Q: The target is a bacterial DUF695 domain-containing protein, with this sequence: MAVRRVAVDWDDLEMALTSHMDEWAFYLDLRTGRVHMVPVFPSEGEDVELSEQEIDAGLAAEDLVPVEPFPSSLEYGWMVEFADSVAEQRLRGLLRVALDGRGAFRRFKNVLADHPDERARWFAYRDWHLRATLQLMSEDE

The starting minibinder has this sequence: MTKLFKVLREWIKKMLRKKFKKENGGEVDEEEVEKEALRILDKGGALEMMTREAPGRKMTLLIDPKKWAHYMQGGLMDTLAQ

In silico complex, binder last:
Amino acid sequence: MAVRRVAVDWDDLEMALTSHMDEWAFYLDLRTGRVHMVPVFPSEGEDVELSEQEIDAGLAAEDLVPVEPFPSSLEYGWMVEFADSVAEQRLRGLLRVALDGRGAFRRFKNVLADHPDERARWFAYRDWHLRATLQLMSEDE
Amino acid sequence: MTKLFKVLREWIKKMLRKKFKKENGGEVDEEEVEKEALRILDKGGALEMMTREAPGRKMTLLIDPKKWAHYMQGGLMDTLAQ
């Protein structure tokens, strides 16, 4: 049986899919639904949750699968769509400017920090898209 | 959720303490460690997730490990290009 039914911890998986941190590798544990976070370059003597041997064994047994962040172009597209949906003209303009050029993700977040209702709407919108994308990756019964 | 974030944050702070200790002759400013750790977390989006109320939620997925690995290795964008 190749297909596994897994009750995934959404907070774990969402973090792994959106973290974009090169310092860490993420593995979804199909036995528990939890995500393991492993340093890519562990310091000598550091406590790590999983050794390389445990990771290799888990991958070979298909008990672990790697999690890579979704491409940032995907989230960028969602940010653009969200910005265009904002009813207030001033905020919409600020978000559009924020999304132009390098550093767009940080500036977009900074603009929304001052607008709590739209910030909450953004997180709900993003959450919906992440879940919808994951359902496309899920097998049918 | 807060457990995985805590682990990541403490790991980053531990590495930063080692770095700053080497650079500053043994002295470590915990306020600067915290500030830099949050900056690193923010580039990955983890700070956004921490500031959002996120109760322990489950999402049931039917995972084919081989297809999942393919999606994660770049195949996802090919699939979504519809």
């Amino acid at each position: 049986m190749a297909v596994r039914r897994v009750a995934v911890d959404w907070d774990d998986l969402e973090m792994a899919l959106t973290s974009h941190m090169d310092e860490w590798a993420f593995y979804l544990d199909l036995r528990t639904g939890r995500v393991h976070m492993v340093p890519v370059f562990p310091s000598e003597g550091e406590d790590v949750e999983l050794s390389e041997q445990e990771i290799d064994a888990g991958l070979a047994a298909e008990d672990l699968v790697p999690v890579e962040p979704f491409p940032s172009s995907l989230e960028y597209g969602w940010m653009v769509e969200f910005a265009d949906s904002v009813a207030e003209q001033r905020l919409r303009g600020l978000l559009r400017v924020a999304l132009d050029g390098r550093g767009a993700f940080r500036r977009f977040k900074n603009v929304l920090a001052d607008h709590p209702d739209e910030r909450a709407r953004w997180f709900a919108y993003r959450d919906w898209h992440l879940r919808a994308t994951l359902q496309l990756m899920s097998e049918d019964e | 959720m807060t457990k995985l974030f805590k682990v990541l944050r403490e790991w980053i702070k531990k590495m930063l303490r080692k770095k700053f200790k080497k650079e500053n002759g043994g002295e470590v400013d915990e306020e600067e460690v915290e500030k830099e750790a949050l900056r690193i977390l923010d580039k990955g989006g983890a700070l956004e997730m921490m500031t959002r109320e996120a109760p322990g939620r489950k999402m049931t997925l039917l995972i084919d490990p081989k297809k999942w690995a393919h999606y994660m290795q770049g195949g996802l964008m090919d699939t979504l290009a519809q």

A: All the structures and outcomes discussed here are computed predictions, unverified by measurement.

Q: Binder Asn24 sits in a loop and has no lasting contact with the target. What is the expected binding outcome of N24G?

A: Probably unchanged binding, so the starting design remains the baseline. Gly24 makes no lasting contact either. Elsewhere, binder Asp42 loses a backbone hydrogen bond to target Lys109, and binder Leu61 loses contact with target Leu134, at no apparent cost.

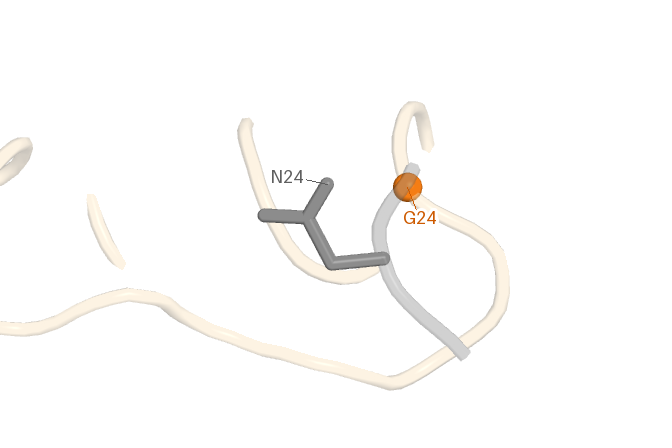
N24G, with the old binder overlaid on the new pose and no target residue near enough to draw; close-ups show the old side chain in gray, the new in orange and target residues in blue. The close-ups each come from a single predicted structure, whose polar contacts are dashed; the description keeps to bonds found in a majority of the models.

Q: Val7, in the binder's first helix, rests against target Met37. Is V7L a better binder, a worse one, or equivalent?

A: Equivalent, by prediction, and Val7 stays. The leucine only grazes Met37, while binder Ala46 picks up a contact with target Met15. The longer side chain seems to add no useful packing.

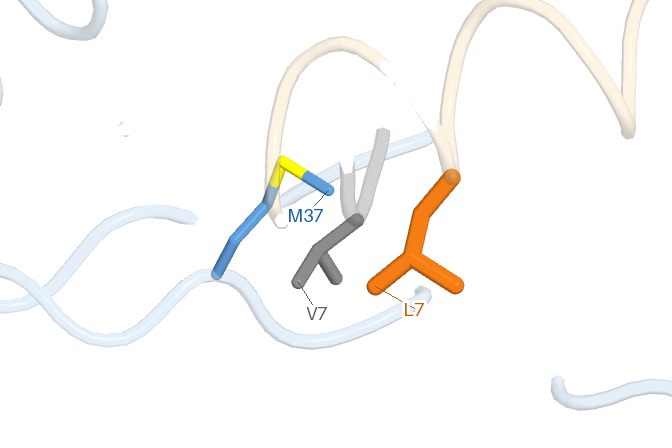
V7L beside target Met37.

Q: Ile40, in the binder's second helix, just brushes target Met21. If we introduce I40V, should we expect the binder to improve?

A: No, expect no meaningful change, and the baseline holds. Valine brushes Met21 just as lightly, so the carbon it lacks probably contributes little.

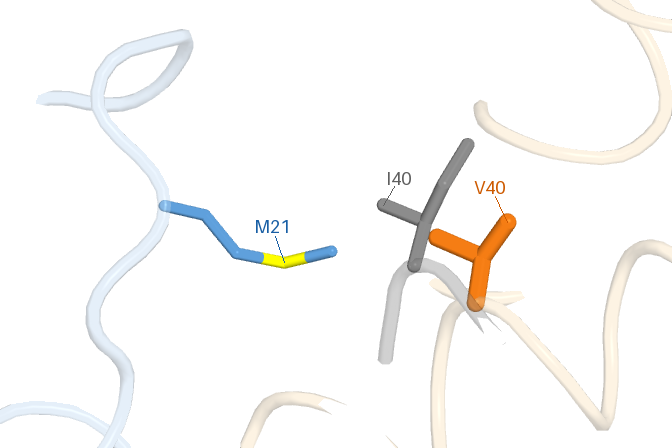
I40V beside target Met21.

Q: Thr79, in the binder's fifth helix, has no consistent partner on the target. Does T79L weaken or strengthen the association?

A: It is predicted to strengthen it, and T79L enters the baseline. Leu79 lies against target Leu136 and Met137. The likely reason is that a longer, nonpolar side chain covers a hydrophobic patch that the short, polar threonine leaves unused. Leucine also generally suits a helix better.

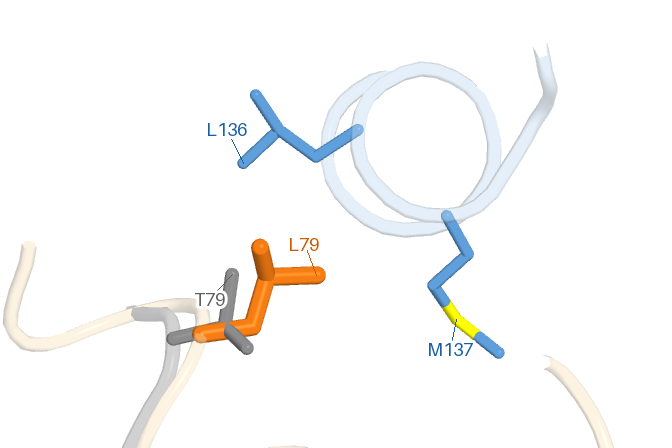
T79L with target Leu136 and Met137.

Q: Leu61, on the binder's strand, pairs its backbone with target Val6 and sets its side chain against target Leu134. Does L61W bring stronger binding than the baseline?

A: No, predicted binding weakens greatly, and Leu61 stays. The mutant has no reliably placed complex, so there are no new contacts to read. Plausibly the bulky indole cannot fit while the strands remain paired.

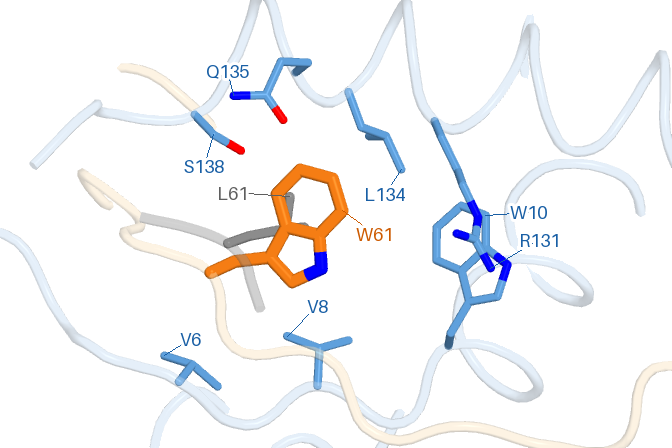
L61W with target Val6, Val8, Trp10 and Leu134 among the residues drawn.

Q: Met49, in the binder's third helix, touches target Glu14 and Met15. What outcome is expected from M49H?

A: Probably much improved binding, so M49H joins T79L in the baseline. His49 keeps only the contact with target Met15. Near the binder's N-terminus, Thr2 now meets target Asp11 and Leu4 gains a backbone hydrogen bond to target Asp12, although binder Lys3 approaches the like-charged target Arg34. A compact, polar ring may suit this partly acidic surface and let the first helix settle, but the contacts do not fully explain so large a gain.

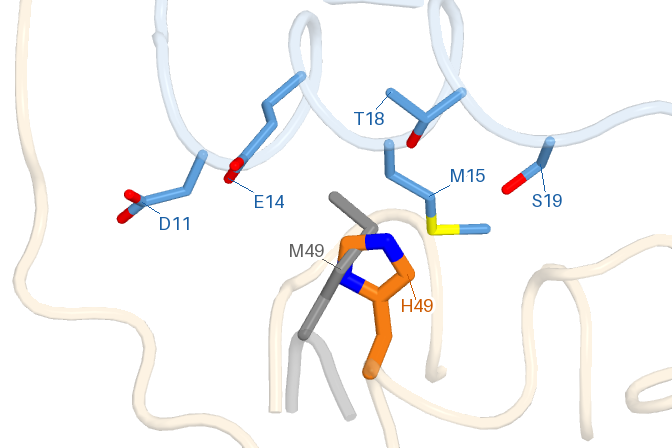
M49H with target Asp11, Glu14, Met15, Thr18 and Ser19.

Q: Phe5, in the binder's first helix, also leans on target Met15. How does F5M rate: better, worse or equivalent?

A: A far worse binder in the prediction, so Phe5 is retained. Methionine still reaches target Met15. Binder Ala69 gains a contact with target Pro66, while the binder's own Met15 and Leu80 lose target Trp24 and Thr133, respectively. Those shifts hardly explain the size of the drop; perhaps the rigid ring braces the helix as a flexible chain cannot.

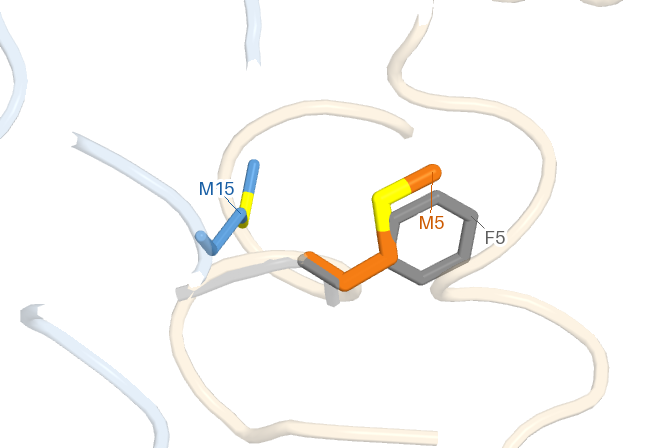
F5M beside target Met15.

Q: Binder Leu61 pairs with target Val6 and, in this baseline, touches target Val8 and Leu134. Should we expect L61I to improve the binder?

A: No, expect about the same binding, and leucine stays. Ile61 preserves those interactions and also reaches target Ser138. Set beside the tryptophan mutant, this suggests that the site accepts different branching but little extra bulk.

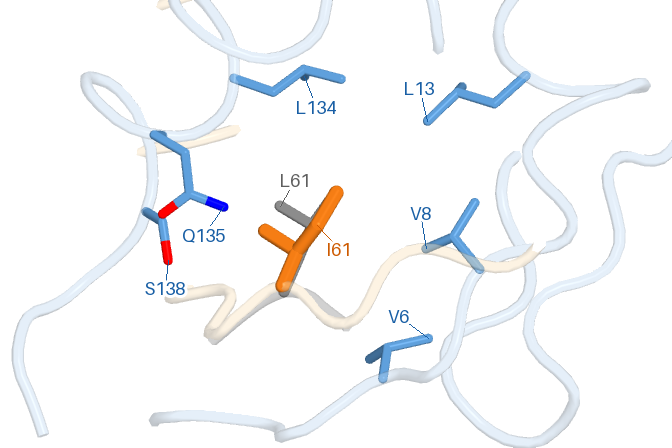
L61I with target Val6, Val8, Leu13, Leu134, Gln135 and Ser138.

Q: Further along the strand, binder Ile63 pairs its backbone with target Arg4 and nestles against target Val6 and Leu30. Does I63Q strengthen or weaken the association?

A: It weakens the modelled association severely and is set aside. No dependable bound arrangement emerges, so the reason is an inference: glutamine would put a polar amide against nonpolar side chains that offer it no hydrogen bonds.

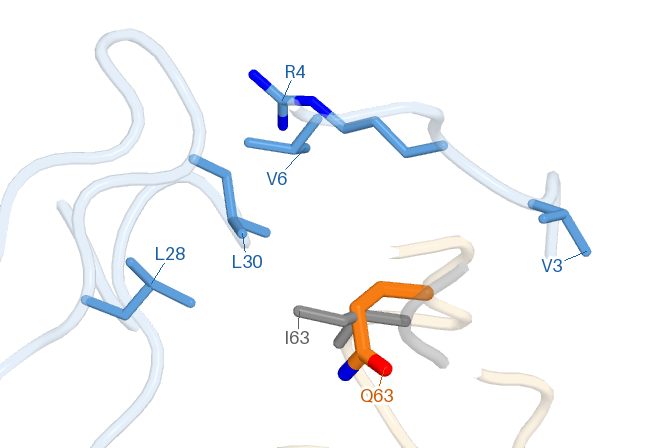
I63Q with target Val3, Arg4, Val6, Leu28 and Leu30.

Q: Pro55, in a binder loop, only skims target Asp11. Does P55Y bind more strongly than the baseline?

A: No, predicted binding roughly matches the baseline, which keeps proline. Tyr55 makes a backbone hydrogen bond to target Asp11, but binder Arg57 loses its own to that residue. Binder Leu4 also loses its bond to target Asp12, and binder Met15 its contact with target Trp24. The gain and losses may cancel.

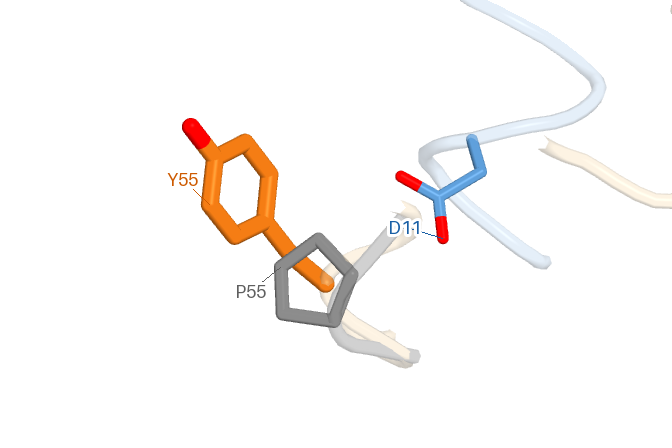
P55Y beside target Asp11.

Q: Thr60, on the binder's strand, lies against target Arg5. What should we expect from T60V?

A: Probably unchanged binding, so it is not carried forward. Val60 touches target Arg5 and Ala7. Binder Ala69 gains target Pro66, and binder Leu80 loses target Thr133. Threonine and valine share a branched shape that suits strands, and the hydroxyl appears dispensable.

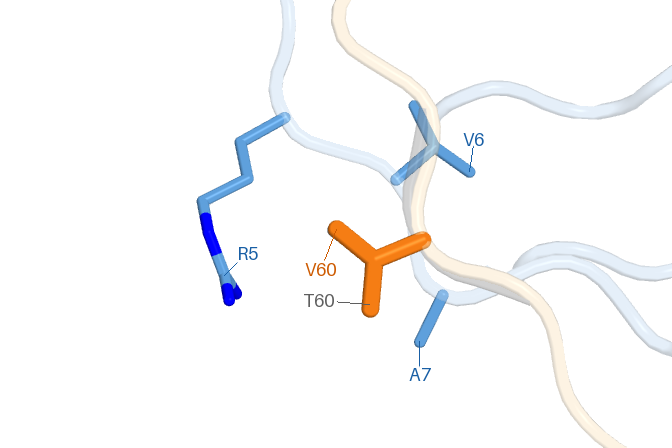
T60V with target Arg5, Val6 and Ala7.

Q: Binder Leu62, also on the strand, contacts target Arg5, Glu139 and Glu141, with backbone hydrogen bonds to Ser138 and Glu139. Is L62V better, worse or equivalent?

A: Computed to be equivalent, leaving the baseline as it is. Valine keeps the hydrogen bonds and glutamate contacts, and trades target Arg5 for Val3. Binder Ile63 slips off target Val6, and binder Leu80 off target Thr133. The backbone may matter more here than side-chain length.

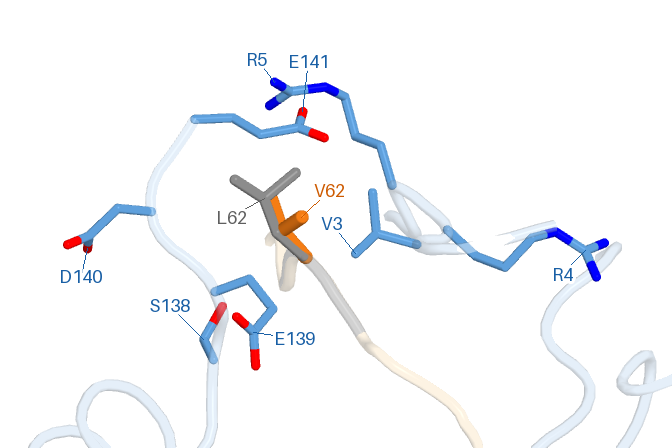
L62V with target Val3 through Arg5 and Ser138 through Glu141.

Q: Ile12, in the binder's first helix, presses on target Trp24. If we introduce I12S, should the binder improve?

A: No, expect a decline, so Ile12 remains. Serine has no stable target contact, and nearby binder Trp11 and Met15 lose target Pro39 and Trp24, respectively. Binder Leu80 also leaves target Thr133, and new contacts from binder Leu41, Ala69 and Met77 do not compensate. A small polar residue probably loosens the hydrophobic cluster around target Trp24.

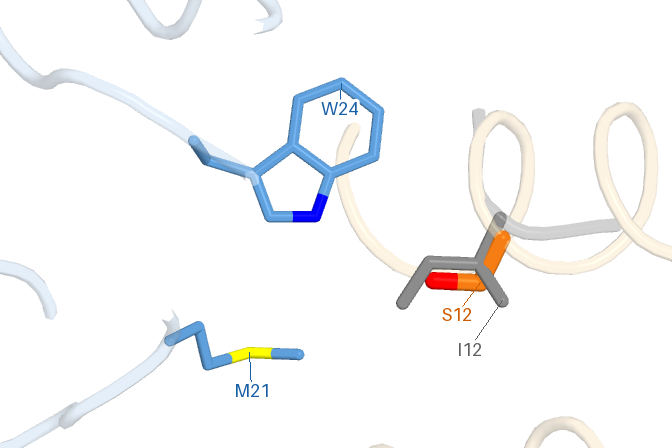
I12S with target Met21 and Trp24.

Q: Glu48, in the binder's third helix, forms salt bridges with target Lys109 and Arg126 and rests on target Phe123. Does E48V weaken or strengthen the association?

A: It is predicted to weaken it sharply, and Glu48 stays. Val48 merely grazes Arg126. Binder Asp42 also loses its salt bridge to target Arg106, and binder Leu4 its hydrogen bond to target Asp12 and contact with Phe26. Valine presumably lacks both the charge and the reach for this basic patch.

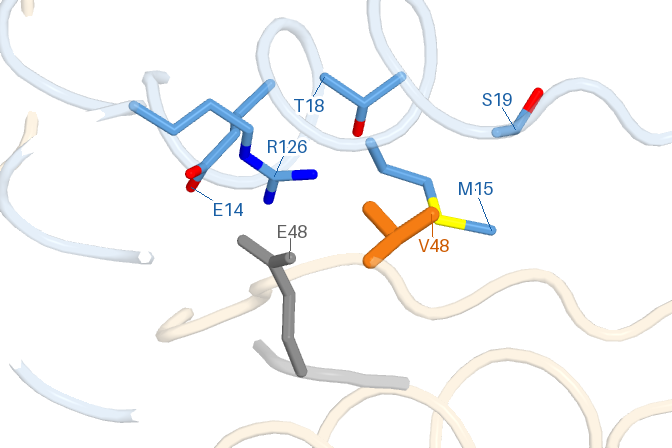
E48V, with the old binder overlaid on the new pose, and target Glu14, Met15, Thr18, Ser19 and Arg126.

Q: The binder's Met15, in its first helix, touches target Trp24. Does M15R give stronger binding than the baseline?

A: Yes, stronger binding is predicted, and the baseline becomes M15R/M49H/T79L. Arg15 still lies against Trp24, and adds a hydrogen bond to the backbone of target Phe41 and a salt bridge with target Glu46. Its long stem apparently replaces methionine's packing while its charged tip finds polar partners. Elsewhere, binder Lys3 gains a backbone hydrogen bond to target Asp12, and binder Leu62 loses one to target Ser138.

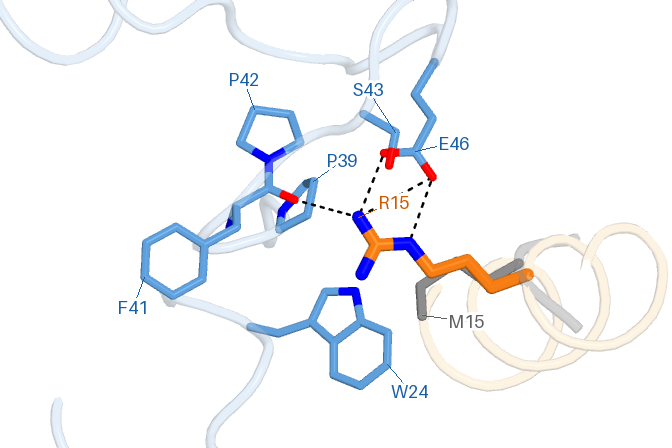
M15R with target Trp24, Pro39, Phe41, Pro42, Ser43 and Glu46.

Q: Binder Leu62 still touches target Arg5, Glu139 and Glu141, and pairs its backbone with Glu139. What is the expected outcome of L62F?

A: Probably unchanged binding, so leucine is kept. Phe62 holds the same partners and regains the backbone hydrogen bond to target Ser138. With both smaller and larger side chains tolerated, this position seems loosely enclosed.

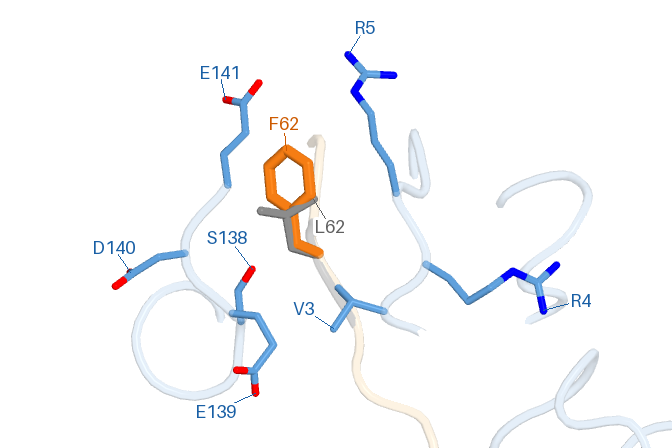
L62F with target Val3 through Arg5 and Ser138 through Glu141.

Q: Met59, on the binder's strand, pairs its backbone with target Val8 and fits against target Trp10, Arg131, Leu134 and Gln135. Is M59L better, worse or equivalent?

A: Equivalent as modelled, and Met59 stays. Leucine retains only the backbone pairing and the Trp10 contact, and binder Lys67 stops packing against target Glu139. Methionine's extra reach may therefore be worth less than its contacts suggest.

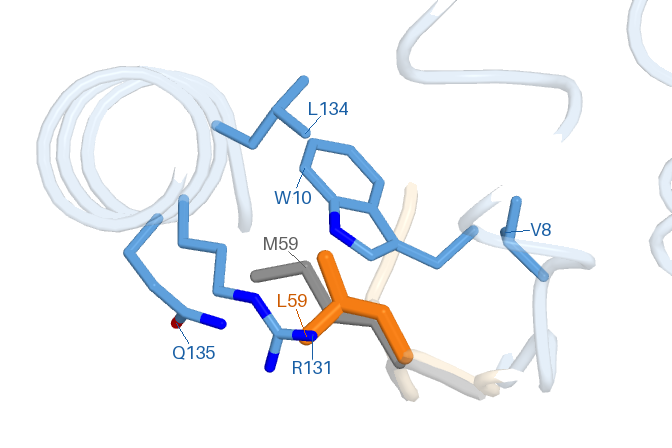
M59L with target Val8, Trp10, Arg131, Leu134 and Gln135.

Q: Binder Glu48 continues to bridge target Lys109 and Arg126 while touching Phe123. Should we expect an improvement from E48I?

A: No, expect a steep decline, and the baseline stands. Ile48 contacts Phe123 but cannot form the salt bridges. Binder Lys3 and Leu4 lose their hydrogen bonds to target Asp12, and gains elsewhere, such as binder Val7 against target Met37, do not make up the difference. Nonpolar packing seems a poor substitute for charge here.

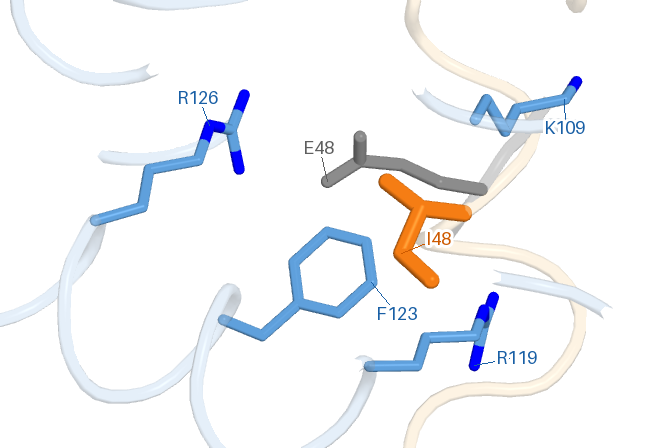
E48I with target Lys109, Arg119, Phe123 and Arg126.

Q: E48W replaces that same salt-bridging glutamate with a large aromatic residue. Does it strengthen or weaken the association?

A: It weakens the predicted association, and glutamate is retained. Trp48 lies on target Phe123 without the salt bridges. Binder Arg52 gains a salt bridge to target Asp11, while losses include binder Gly45's backbone hydrogen bond to target Lys109. The broad ring may recover some packing, which would fit a milder drop than with valine or isoleucine, but the missing charge is the likely common cost.

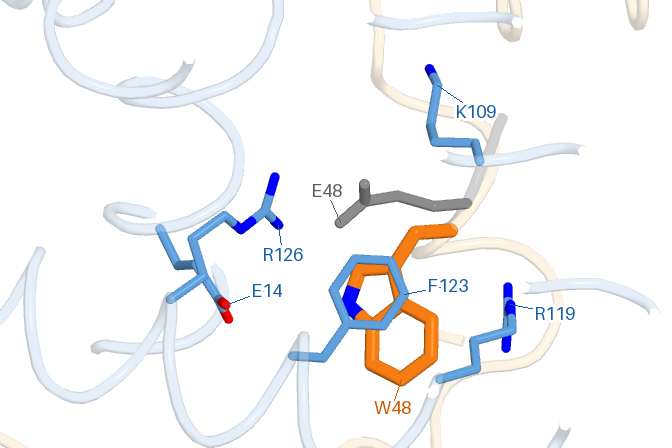
E48W with target Glu14, Lys109, Arg119, Phe123 and Arg126.

Q: Which design ranks highest overall?

A: The M15R/M49H/T79L mutant, which is predicted to bind far better than the start and has a confidently modelled interface. Its sequence is: MTKLFKVLREWIKKRLRKKFKKENGGEVDEEEVEKEALRILDKGGALEHMTREAPGRKMTLLIDPKKWAHYMQGGLMDLLAQ

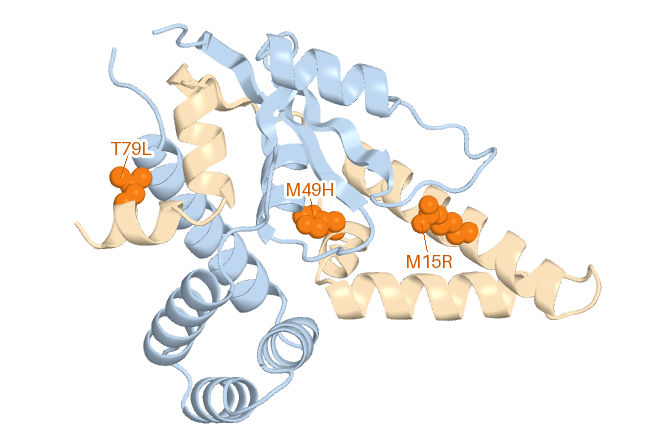
The whole final complex, with the target in pale blue, the binder in pale orange and the side chains of M15R/M49H/T79L as orange spheres.

Q: What does this target want from a binder?

A: The predictions favor a strand whose positions 59, 61 and 63 pair with the backbone of target Val8, Val6 and Arg4. Binder position 61 suits leucine or isoleucine, and 63 a nonpolar residue such as isoleucine. Positions 59, 60 and 62 tolerate the hydrophobic alternatives tried.

On the binder's helices, they favor Phe5 and His49 against target Met15, Ile12 against target Trp24, and Leu79 over target Leu136 and Met137. They also favor complementary charges: binder Glu48 between target Lys109 and Arg126, and binder Arg15 reaching past target Trp24 to Glu46.

The binder changes to avoid, on these predictions, are great bulk at 61, polar replacements at 12 or 63, loss of the ring at 5, and hydrophobic replacements at 48. The mutations at the lightly engaged or noncontacting positions 7, 24, 40 and 55 are expected to make little difference.